The target is the putative HNH nuclease YajD from Bacillota.

Target sequence: MTTEEIRLLIANGRIDKFYNRGAWRRKSKQILKRDNNECQIHKRRGKYARARNVHHIKELKDFPEFAYDDENLEAVCIQCHNKLHPEKLERLMKKEKKFINEERW

Starting nanobody, numbered sequentially along its chain: QVQLVESGGGLVQAGGSLRLSCAASGSTSSIYLMGWYRQAPGKQRDFLAVISSSGTAAYADSVKGRFTISRDNAKNTAYLQMNSLKVEDTAVYYCAAELRGRPGEQYWGQGTQVTVSS

Folding the sequences together gives this model.
């Protein structure tokens, strides 16, 4: 997915489509393997947690150019992932999603 | 530790060009990102451009098409080519670096003055 395609998804509030793409799933598998399925946030603190997700160190909405840059990606556990993306938890708790543009991130 | 030194600032007429350099020293093999910011008097510091160790660059909308960031990893130096300069580009320009494995931790240069006269 190109940087411009990602920008369009962000502008339309459809960043979920980026994360559902096969290219992202393949990249995520590569990063999980690179990081030995170990949460890098816990590892920096001298702790262990099993990683289940991959996150962007520089956020996708601000730096779509770095979407697939290996050094911008790290494995994280579900707990750390949820702390980094509270907007996903907020969306899951909403009964209806009415407006998803620049004001709802 | 990383130290950054900017150079290439100065006085230039509107419509002119200037190239800034940022030389990194110290533990430079750990540098992932190098970038440029600027701050005009009385204003907040503005992001301009960033380049990764792989050469991928991103730009603020205000400078796209006029400014180009580049990087020489062998010299641990980043460059900012500034074309079609405007009076509003007058500011102190700062180089910044981020290390891999330390997200959000930035190292800064002392800044170099760029003055664009009409």
């Amino acid at each position: 997915m190109t940087t411009e395609e990602i920008r369009l998804l962000i502008a339309n509030g459809r960043i979920d489509k980026f994360y559902n793409r096969g290219a992202w799933r393949r990249k995520s598998k590569q990063i999980l393997k690179r990081d030995n399925n170990e949460c890098q946030i816990h590892k920096r603190r001298g702790k262990y947690a099993r990683a289940r997700n991959v996150h962007h160190i520089k956020e996708l909405k601000d730096f779509p150019e770095f979407a697939y840059d290996d050094e911008n990606l790290e494995a994280v556990c579900i707990q750390c992932h949820n702390k980094l993306h509270p907007e996903k938890l907020e969306r899951l708790m909403k009964k209806e999603k009415k407006f998803i543009n620049e004001e709802r991130w | 530790q990383v130290q950054l030194v900017e150079s290439g600032g100065g006085l230039v007429q509107a419509g002119g060009s200037l190239r800034l350099s940022c030389a990194a020293s110290g533990s430079t093999s750990s540098i992932y990102l190098m970038g440029w910011y600027r701050q005009a008097p009385g204003k907040q510091r503005d992001f301009l451009a960033v380049i990764s160790s792989s050469g991928t660059a991103a730009y603020a909308d205000s400078v796209k098409g006029r400014f180009t960031i580049s990087r020489d990893n062998a010299k641990n130096t980043a460059y900012l080519q500034m074309n079609s300069l405007k009076v509003e580009d007058t500011a102190v320009y700062y180089c910044a670096a981020e290390l891999r494995g330390r997200p959000g931790e930035q190292y800064w240069g002392q800044g170099t003055q760029v003055t664009v006269s009409s």

All structures and outcomes here are computed by a structural model, so they are plausible predictions that no measurement has confirmed.

## Mutant 1: positions 56, 57, 100

Problem: Binder Thr56 rests on target Glu65 and Phe66, which binder Ala57 only grazes, and binder Arg100 forms a salt bridge with target Glu71. What does Thr56→Leu + Ala57→His + Arg100→Lys do?

Solution: It underperforms in silico, so the starting design remains the incumbent, the best so far. No reliable pose emerges. Larger side chains may crowd target Phe66, or lysine may replace arginine poorly.

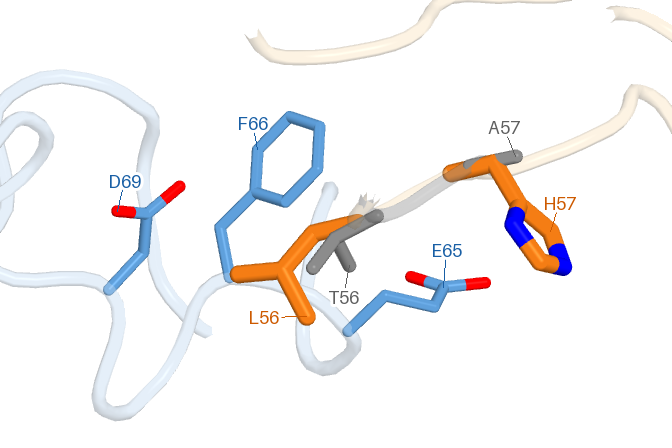
Thr56→Leu + Ala57→His near target Glu65, Phe66 and Asp69, with old side chains gray, new ones orange and target residues blue. The close-ups each come from a single predicted structure, whose polar contacts are dashed; only those that persist from model to model count as bonds in the text.

## Mutant 2: positions 52, 57, 102

Problem: Binder Ser52 touches target Phe66 and hydrogen-bonds to Asp69. Binder Ala57 is peripheral, and Arg102 has no steady partner. How does Ser52→Asn + Ala57→Pro + Arg102→Asn fare?

Solution: The calculation favors it, and it becomes the incumbent. In a shifted pose, Asn52 keeps serine's contacts and Pro57 stays peripheral. Asn102 meets target Ile57, hydrogen-bonds to Glu74 and makes a backbone hydrogen bond with Arg44. These gains may outweigh packing lost by binder Tyr32, Phe47 and Pro103, though proline could also help by stiffening the backbone.

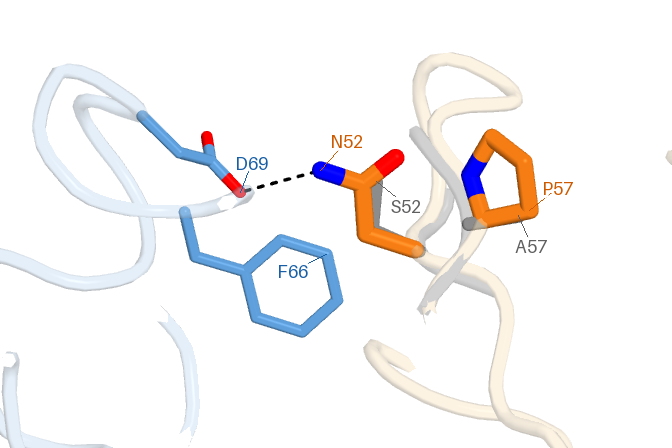
Ser52→Asn + Ala57→Pro beside target Phe66 and Asp69.

## Mutant 3: positions 32, 58, 102

Problem: Binder Tyr32 hydrogen-bonds to target Asp69 and touches Glu71. Binder Ala58 sits against target Phe63 and Glu65, while Asn102 holds its new contacts. What follows from Tyr32→Lys + Ala58→Lys + Asn102→Thr?

Solution: The mutant is computed to be strongly unfavorable, and its placement is uncertain. Losing the aromatic ring, or forcing a long charged chain into alanine's space, could be responsible.

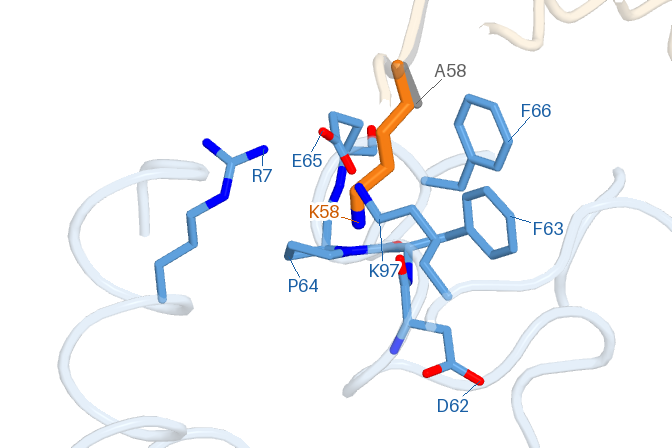
Ala58→Lys near target Phe63, Glu65 and Phe66.

## Mutant 4: positions 35, 96, 102

Problem: Binder Gly35 and Ala96 make no steady target contact, whereas Asn102 engages target Arg44, Ile57 and Glu74. What about Gly35→Ser + Ala96→Lys + Asn102→Gln?

Solution: It underperforms badly in silico, leaving no dependable pose to inspect. Lysine at 96 might disturb the nanobody's own packing, or glutamine might be too long for asparagine's hydrogen bonds.

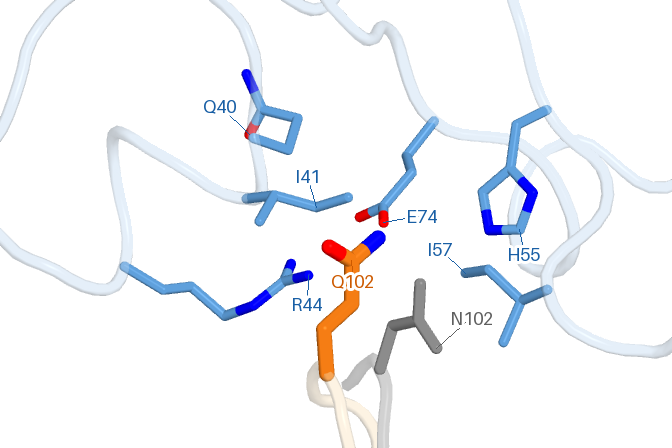
Asn102→Gln near target Arg44, Ile57 and Glu74.

## Mutant 5: positions 54, 101

Problem: Binder Ser54 has no steady partner, and Gly101 just brushes target Ile57. What happens when Ser54→Lys + Gly101→Arg adds positive charge?

Solution: The pair is computed to be favorable and is carried forward. Arg101 forms a salt bridge with target Asp35 and a hydrogen bond with Gln40, despite the like charge of nearby Arg34. Lys54 only skims target Asp69. The pose shifts, restoring packing by binder Phe47 and Pro103 while Asn102 leaves target Ile57 and Glu74. Arginine's reach to a new acidic partner plausibly contributes, but it is not tested alone.

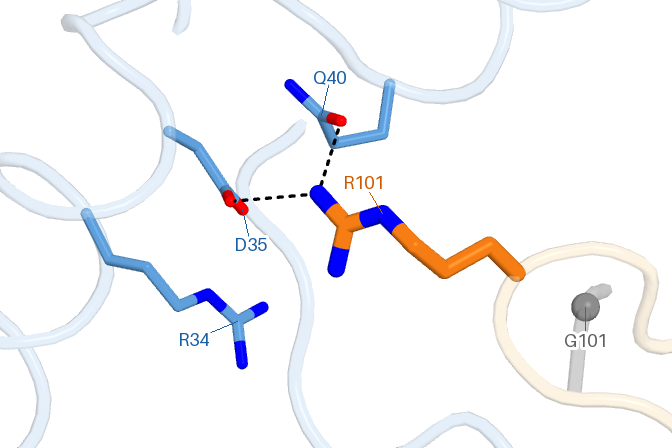
Gly101→Arg with target Arg34, Asp35 and Gln40.

## Mutant 6: positions 52, 53, 103

Problem: Binder Asn52 and Ser53 hydrogen-bond to target Asp69 and Glu71 respectively, and binder Pro103 lies against target Arg44 and Ile57. How does Asn52→Ser + Ser53→Arg + Pro103→Leu compare?

Solution: The calculation disfavors it. Arg53 gains a salt bridge with target Glu71, but Ser52 lacks the bond to Asp69, Leu103 touches only Ile57, and binder Arg101 loses target Gln40. The added ion pair apparently cannot repay these losses.

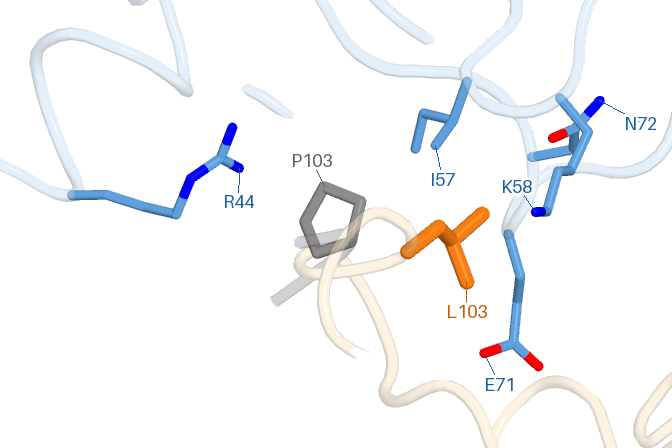
Pro103→Leu beside target Arg44 and Ile57.

## Mutant 7: positions 32, 53, 56

Problem: Binder Tyr32, Ser53 and Thr56 engage target Asp69, Glu71 and Phe66. What would you expect of Tyr32→His + Ser53→Gly + Thr56→Ile?

Solution: It falls far below the incumbent in silico, with no trustworthy pose. Glycine has no hydroxyl and histidine is shorter than tyrosine, so hydrogen bonds to both acidic residues may be lost.

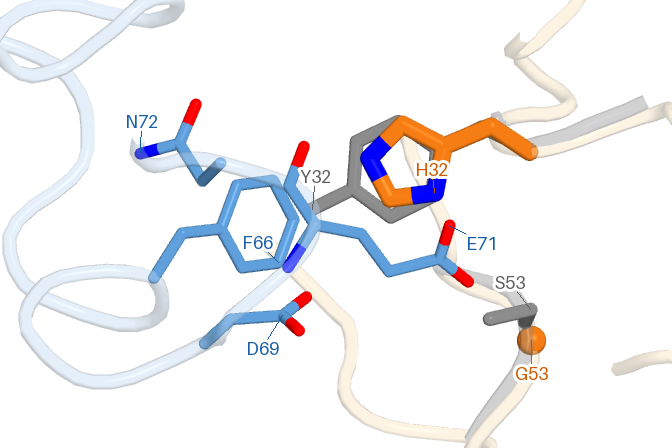
Tyr32→His + Ser53→Gly near target Asp69 and Glu71.

## Mutant 8: positions 53, 102

Problem: Binder Ser53 hydrogen-bonds to target Glu71, while binder Asn102 now scarcely reaches target Arg44. What does Ser53→Thr + Asn102→Phe bring?

Solution: It is computed to be about neutral, and the incumbent stays. Thr53 keeps the hydrogen bond and adds packing on target Glu71, and Phe102 finds no steady partner. Binder Glu98 gains packing on target Lys58, while binder Arg101 leaves target Arg34, Asp35 and Gln40. Gains and losses may cancel.

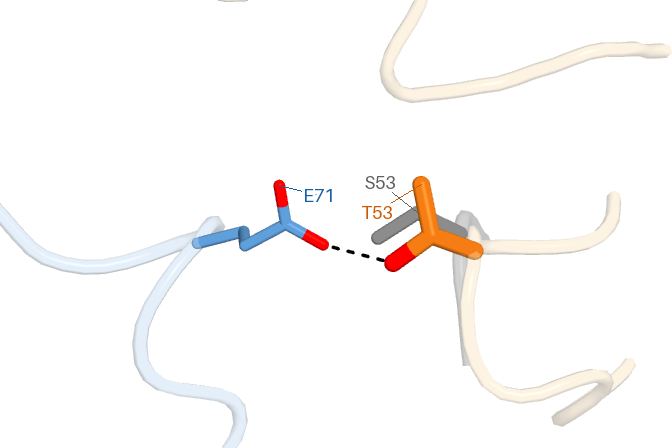
Ser53→Thr beside target Glu71.

## Mutant 9: positions 30, 32, 53

Problem: Binder Ser30 makes no steady contact, Tyr32 lies on target Asp69 and Glu71, and Ser53 bonds to that same glutamate. How does Ser30→Arg + Tyr32→Trp + Ser53→Thr fare?

Solution: It outperforms the incumbent in silico and replaces it. In a shifted pose, Trp32 spans target Lys58, Glu71 and Asn72 and still hydrogen-bonds to Asp69. Binder Arg101 gains packing on target Arg34. Neither Arg30 nor Thr53 contacts the target steadily, so the broad indole with its NH donor is the likeliest, though unproven, explanation.

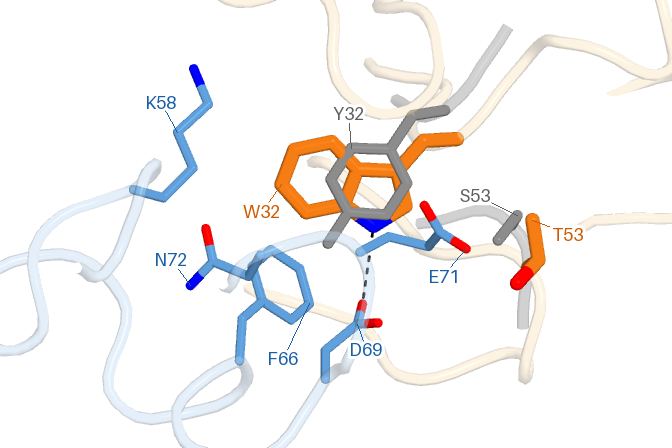
Tyr32→Trp + Ser53→Thr with target Lys58, Asp69, Glu71 and Asn72.

## Mutant 10: positions 33, 56

Problem: Binder Leu33 nestles against target Lys58 and Phe66, and binder Thr56 touches the same ring. What comes of Leu33→Met + Thr56→Ile?

Solution: The pair is computed to be unfavorable. The pose shifts, but both positions keep their partners, so the contacts do not explain the result.

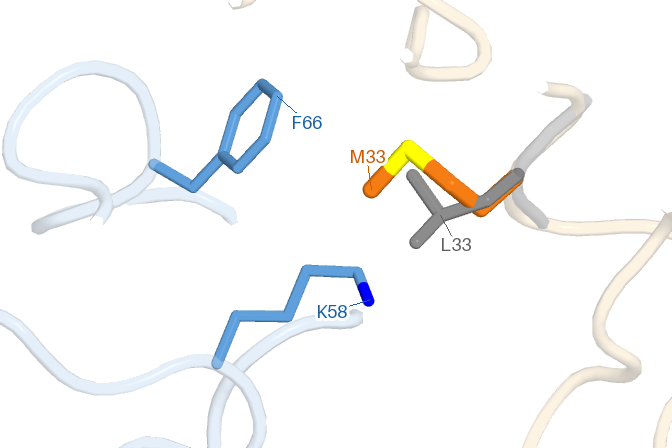
Leu33→Met beside target Lys58 and Phe66.

## Mutant 11: positions 32, 58, 100

Problem: Binder Trp32 and Arg100 both contact target Glu71, and binder Ala58 adjoins target Phe63 and Glu65. Where does Trp32→Gln + Ala58→Ile + Arg100→His lead?

Solution: The calculation strongly disfavors it and cannot place it with confidence. Possible causes include the missing indole, crowding at 58, and a mostly uncharged histidine replacing a salt-bridging arginine.

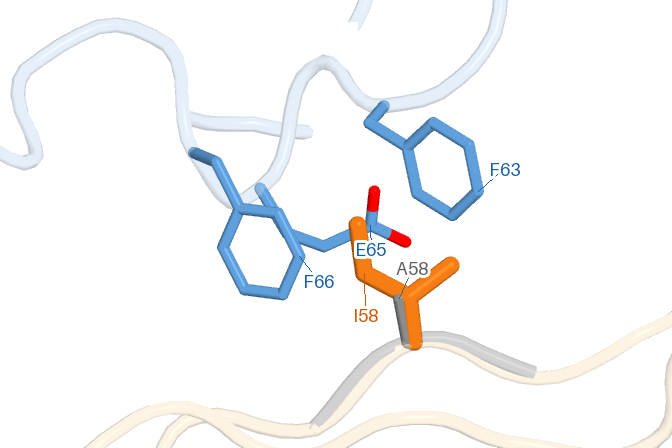
Ala58→Ile near target Phe63, Glu65 and Phe66.

## Mutant 12: positions 32, 52, 101

Problem: Binder Trp32 and Asn52 hydrogen-bond to target Asp69, and binder Arg101 pairs with target Asp35. What if Trp32→Tyr + Asn52→Ser + Arg101→Gly restores the starting residues?

Solution: The mutant underperforms in silico. Tyr32 keeps the bond to Asp69, Ser52 loses it, and Gly101 cannot form a salt bridge. As the pose shifts, binder Lys54 pairs with target Asp69 and binder Asn102 regains contacts, but Arg100 and Pro103 lose packing. The compensation seems incomplete.

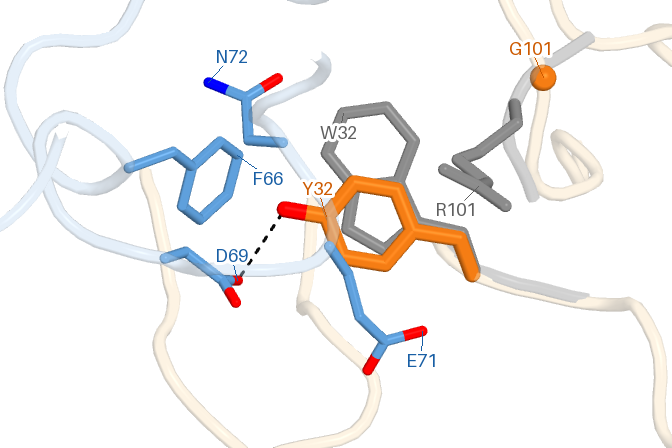
Trp32→Tyr + Arg101→Gly, shown with target Phe66, Asp69, Glu71 and Asn72.

## Mutant 13: positions 33, 100

Problem: Binder Leu33 touches target Lys58 and Phe66, while binder Arg100 lies along target Glu71 and pairs with its charge. What is the effect of Leu33→Ile + Arg100→Gly?

Solution: It is disfavored by the calculation. Ile33 keeps both partners, but Gly100 hardly reaches Glu71. Binder Arg101 gains packing on target Ile57 and Glu71, while binder Pro103 loses target Arg44. The missing salt bridge is a reasonable suspect, though isoleucine's shape may also matter.

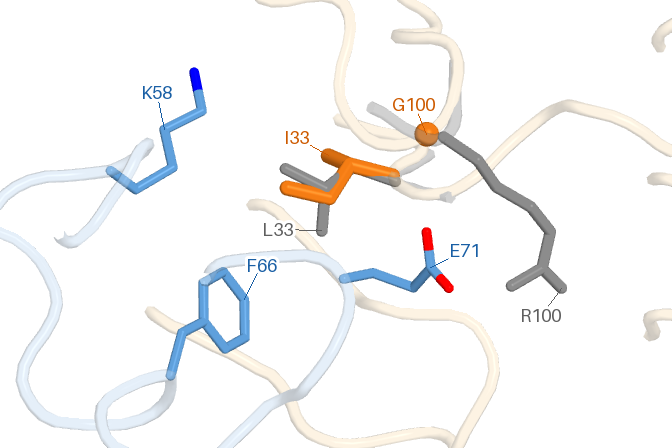
Leu33→Ile + Arg100→Gly with target Lys58, Phe66 and Glu71.

## Mutant 14: positions 33, 52, 98

Problem: Binder Leu33 and Glu98 meet target Lys58, through packing and a salt bridge respectively, and binder Asn52 bonds to target Asp69. How does Leu33→Ile + Asn52→Met + Glu98→Asn do?

Solution: It is computed to be very unfavorable. Ile33 retains only target Phe66, and Asn98 merely grazes Lys58. Met52 touches Phe66 and Asp69 without a hydrogen bond, and binder Trp32 loses its bond too. Stripping polar partners from two charged target residues is probably costly.

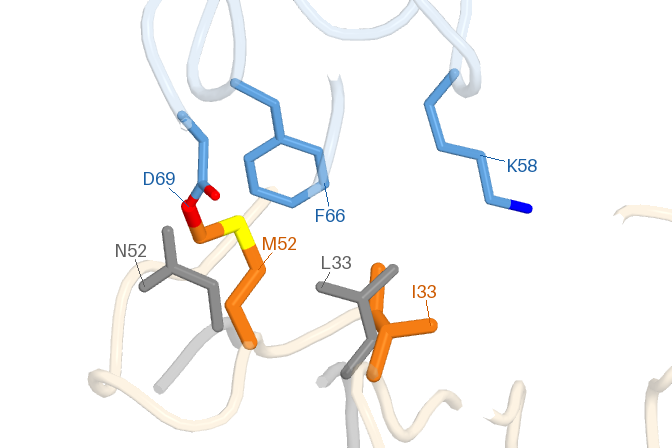
Asn52→Met + Leu33→Ile with target Lys58, Phe66 and Asp69.

## Mutant 15: positions 32, 56, 103

Problem: Binder Trp32 covers target Lys58, Glu71 and Asn72. Binder Thr56 touches target Phe66, and binder Pro103 meets target Arg44 and Ile57. What does Trp32→His + Thr56→Glu + Pro103→Asp produce?

Solution: It underperforms by a wide margin in silico. The nanobody lands elsewhere, with His32 bonding to target Glu5 and the new carboxylates making only glancing contacts. A smaller ring and extra negative charge may suit the original, largely acidic site poorly.

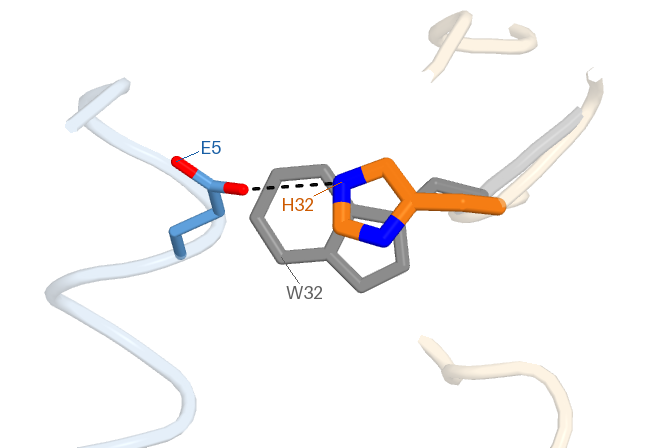
Trp32→His beside target Glu5.

## Mutant 16: positions 32, 52, 101

Problem: Target Asp69 accepts hydrogen bonds from binder Trp32 and Asn52, and target Asp35 pairs with binder Arg101. What about Trp32→Arg + Asn52→Met + Arg101→Phe?

Solution: The calculation heavily disfavors it. Arg32 rests on target Ile57 and Glu71, Met52 spreads over Phe66, Asp69, Glu71 and Asn72, and Phe101 makes a backbone hydrogen bond to target Arg44. Binder Leu33 and Arg100 lose packing. Both aspartates lose their polar partners, which the new contacts apparently cannot replace.

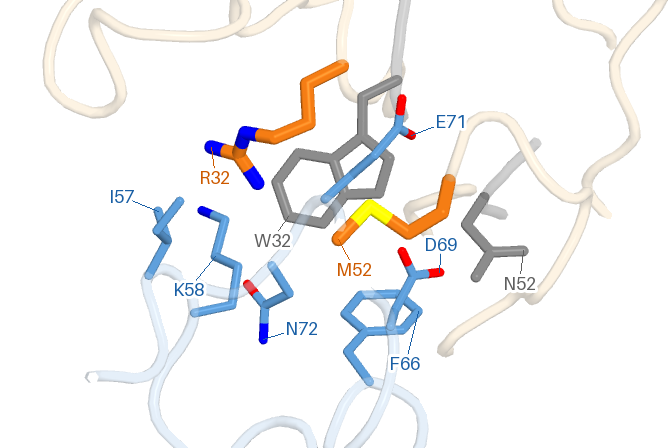
Trp32→Arg + Asn52→Met with target Ile57, Phe66, Asp69 and Glu71.

## Mutant 17: positions 30, 32, 57

Problem: Binder Arg30 has no steady partner, Trp32 reaches target Lys58, Asp69, Glu71 and Asn72, and binder Pro57 brushes target Glu65. How does Arg30→Ser + Trp32→Tyr + Pro57→Ala compare?

Solution: It is computed to be unfavorable. Tyr32 holds Asp69 and Glu71 but misses Lys58 and Asn72, while binder Thr53 and Thr56 gain contacts. This fits a preference for tryptophan, although the other substitutions could act indirectly.

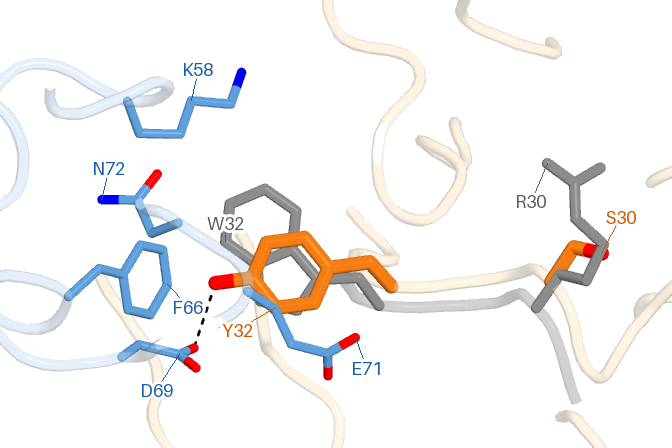
Trp32→Tyr + Arg30→Ser with target Lys58, Asp69, Glu71 and Asn72.

## Mutant 18: positions 33, 56, 58

Problem: Binder Leu33 and Thr56 touch target Phe66, and binder Ala58 meets target Phe63 and Glu65. What results from Leu33→Phe + Thr56→Asp + Ala58→Met?

Solution: It greatly underperforms in silico and yields no convincing pose. Added bulk may crowd the target's phenylalanines, and aspartate may repel target Glu65.

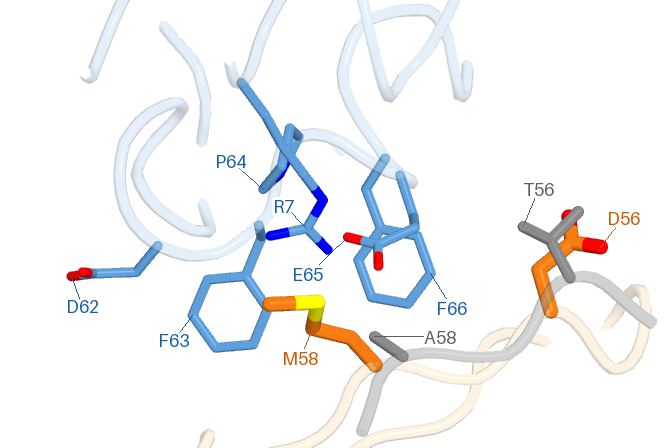
Ala58→Met + Thr56→Asp near target Phe63, Glu65 and Phe66.

## What the predictions favor

The overall best is mutant 9, computed to be far more favorable than the start, with a confidently predicted interface. It carries Ser30→Arg + Tyr32→Trp + Ser52→Asn + Ser53→Thr + Ser54→Lys + Ala57→Pro + Gly101→Arg + Arg102→Asn.

Final sequence: QVQLVESGGGLVQAGGSLRLSCAASGSTSRIWLMGWYRQAPGKQRDFLAVINTKGTPAYADSVKGRFTISRDNAKNTAYLQMNSLKVEDTAVYYCAAELRRNPGEQYWGQGTQVTVSS

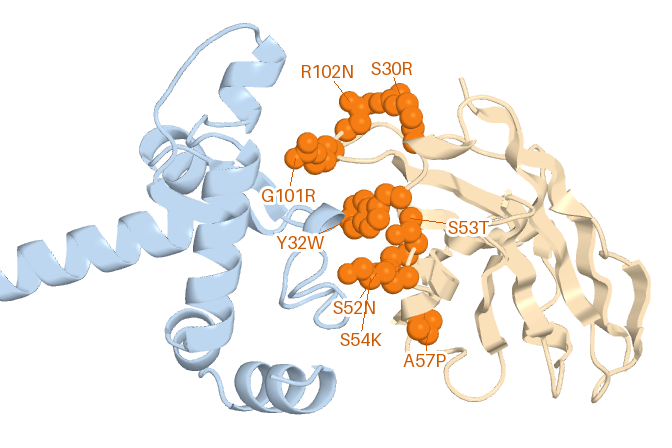
The final complex, with the target pale blue, the binder pale orange and side chains that differ from the start as orange spheres.

Because substitutions always come in groups, preferences at single positions are inferences. The predictions favor a broad aromatic hydrogen-bond donor at binder position 32 and a compact polar residue at 52, with tryptophan and asparagine sharing target Asp69. Around target Phe63 and Phe66, they favor keeping the close fit of binder Leu33, Phe47, Val50, Thr56 and the small Ala58.

They also favor complementary charges, with binder Glu98, Arg100 and Arg101 facing target Lys58, Glu71 and Asp35 respectively, while binder Pro103 covers target Arg44 and Ile57. Binder positions 30, 53, 54, 57 and 102 make little direct contact in the final model.

The combinations predicted to be worth avoiding put bulk at binder position 58, an acid or a larger aliphatic chain at 56, or a smaller ring or nonaromatic residue at 32, or they leave the target's charged groups without polar partners.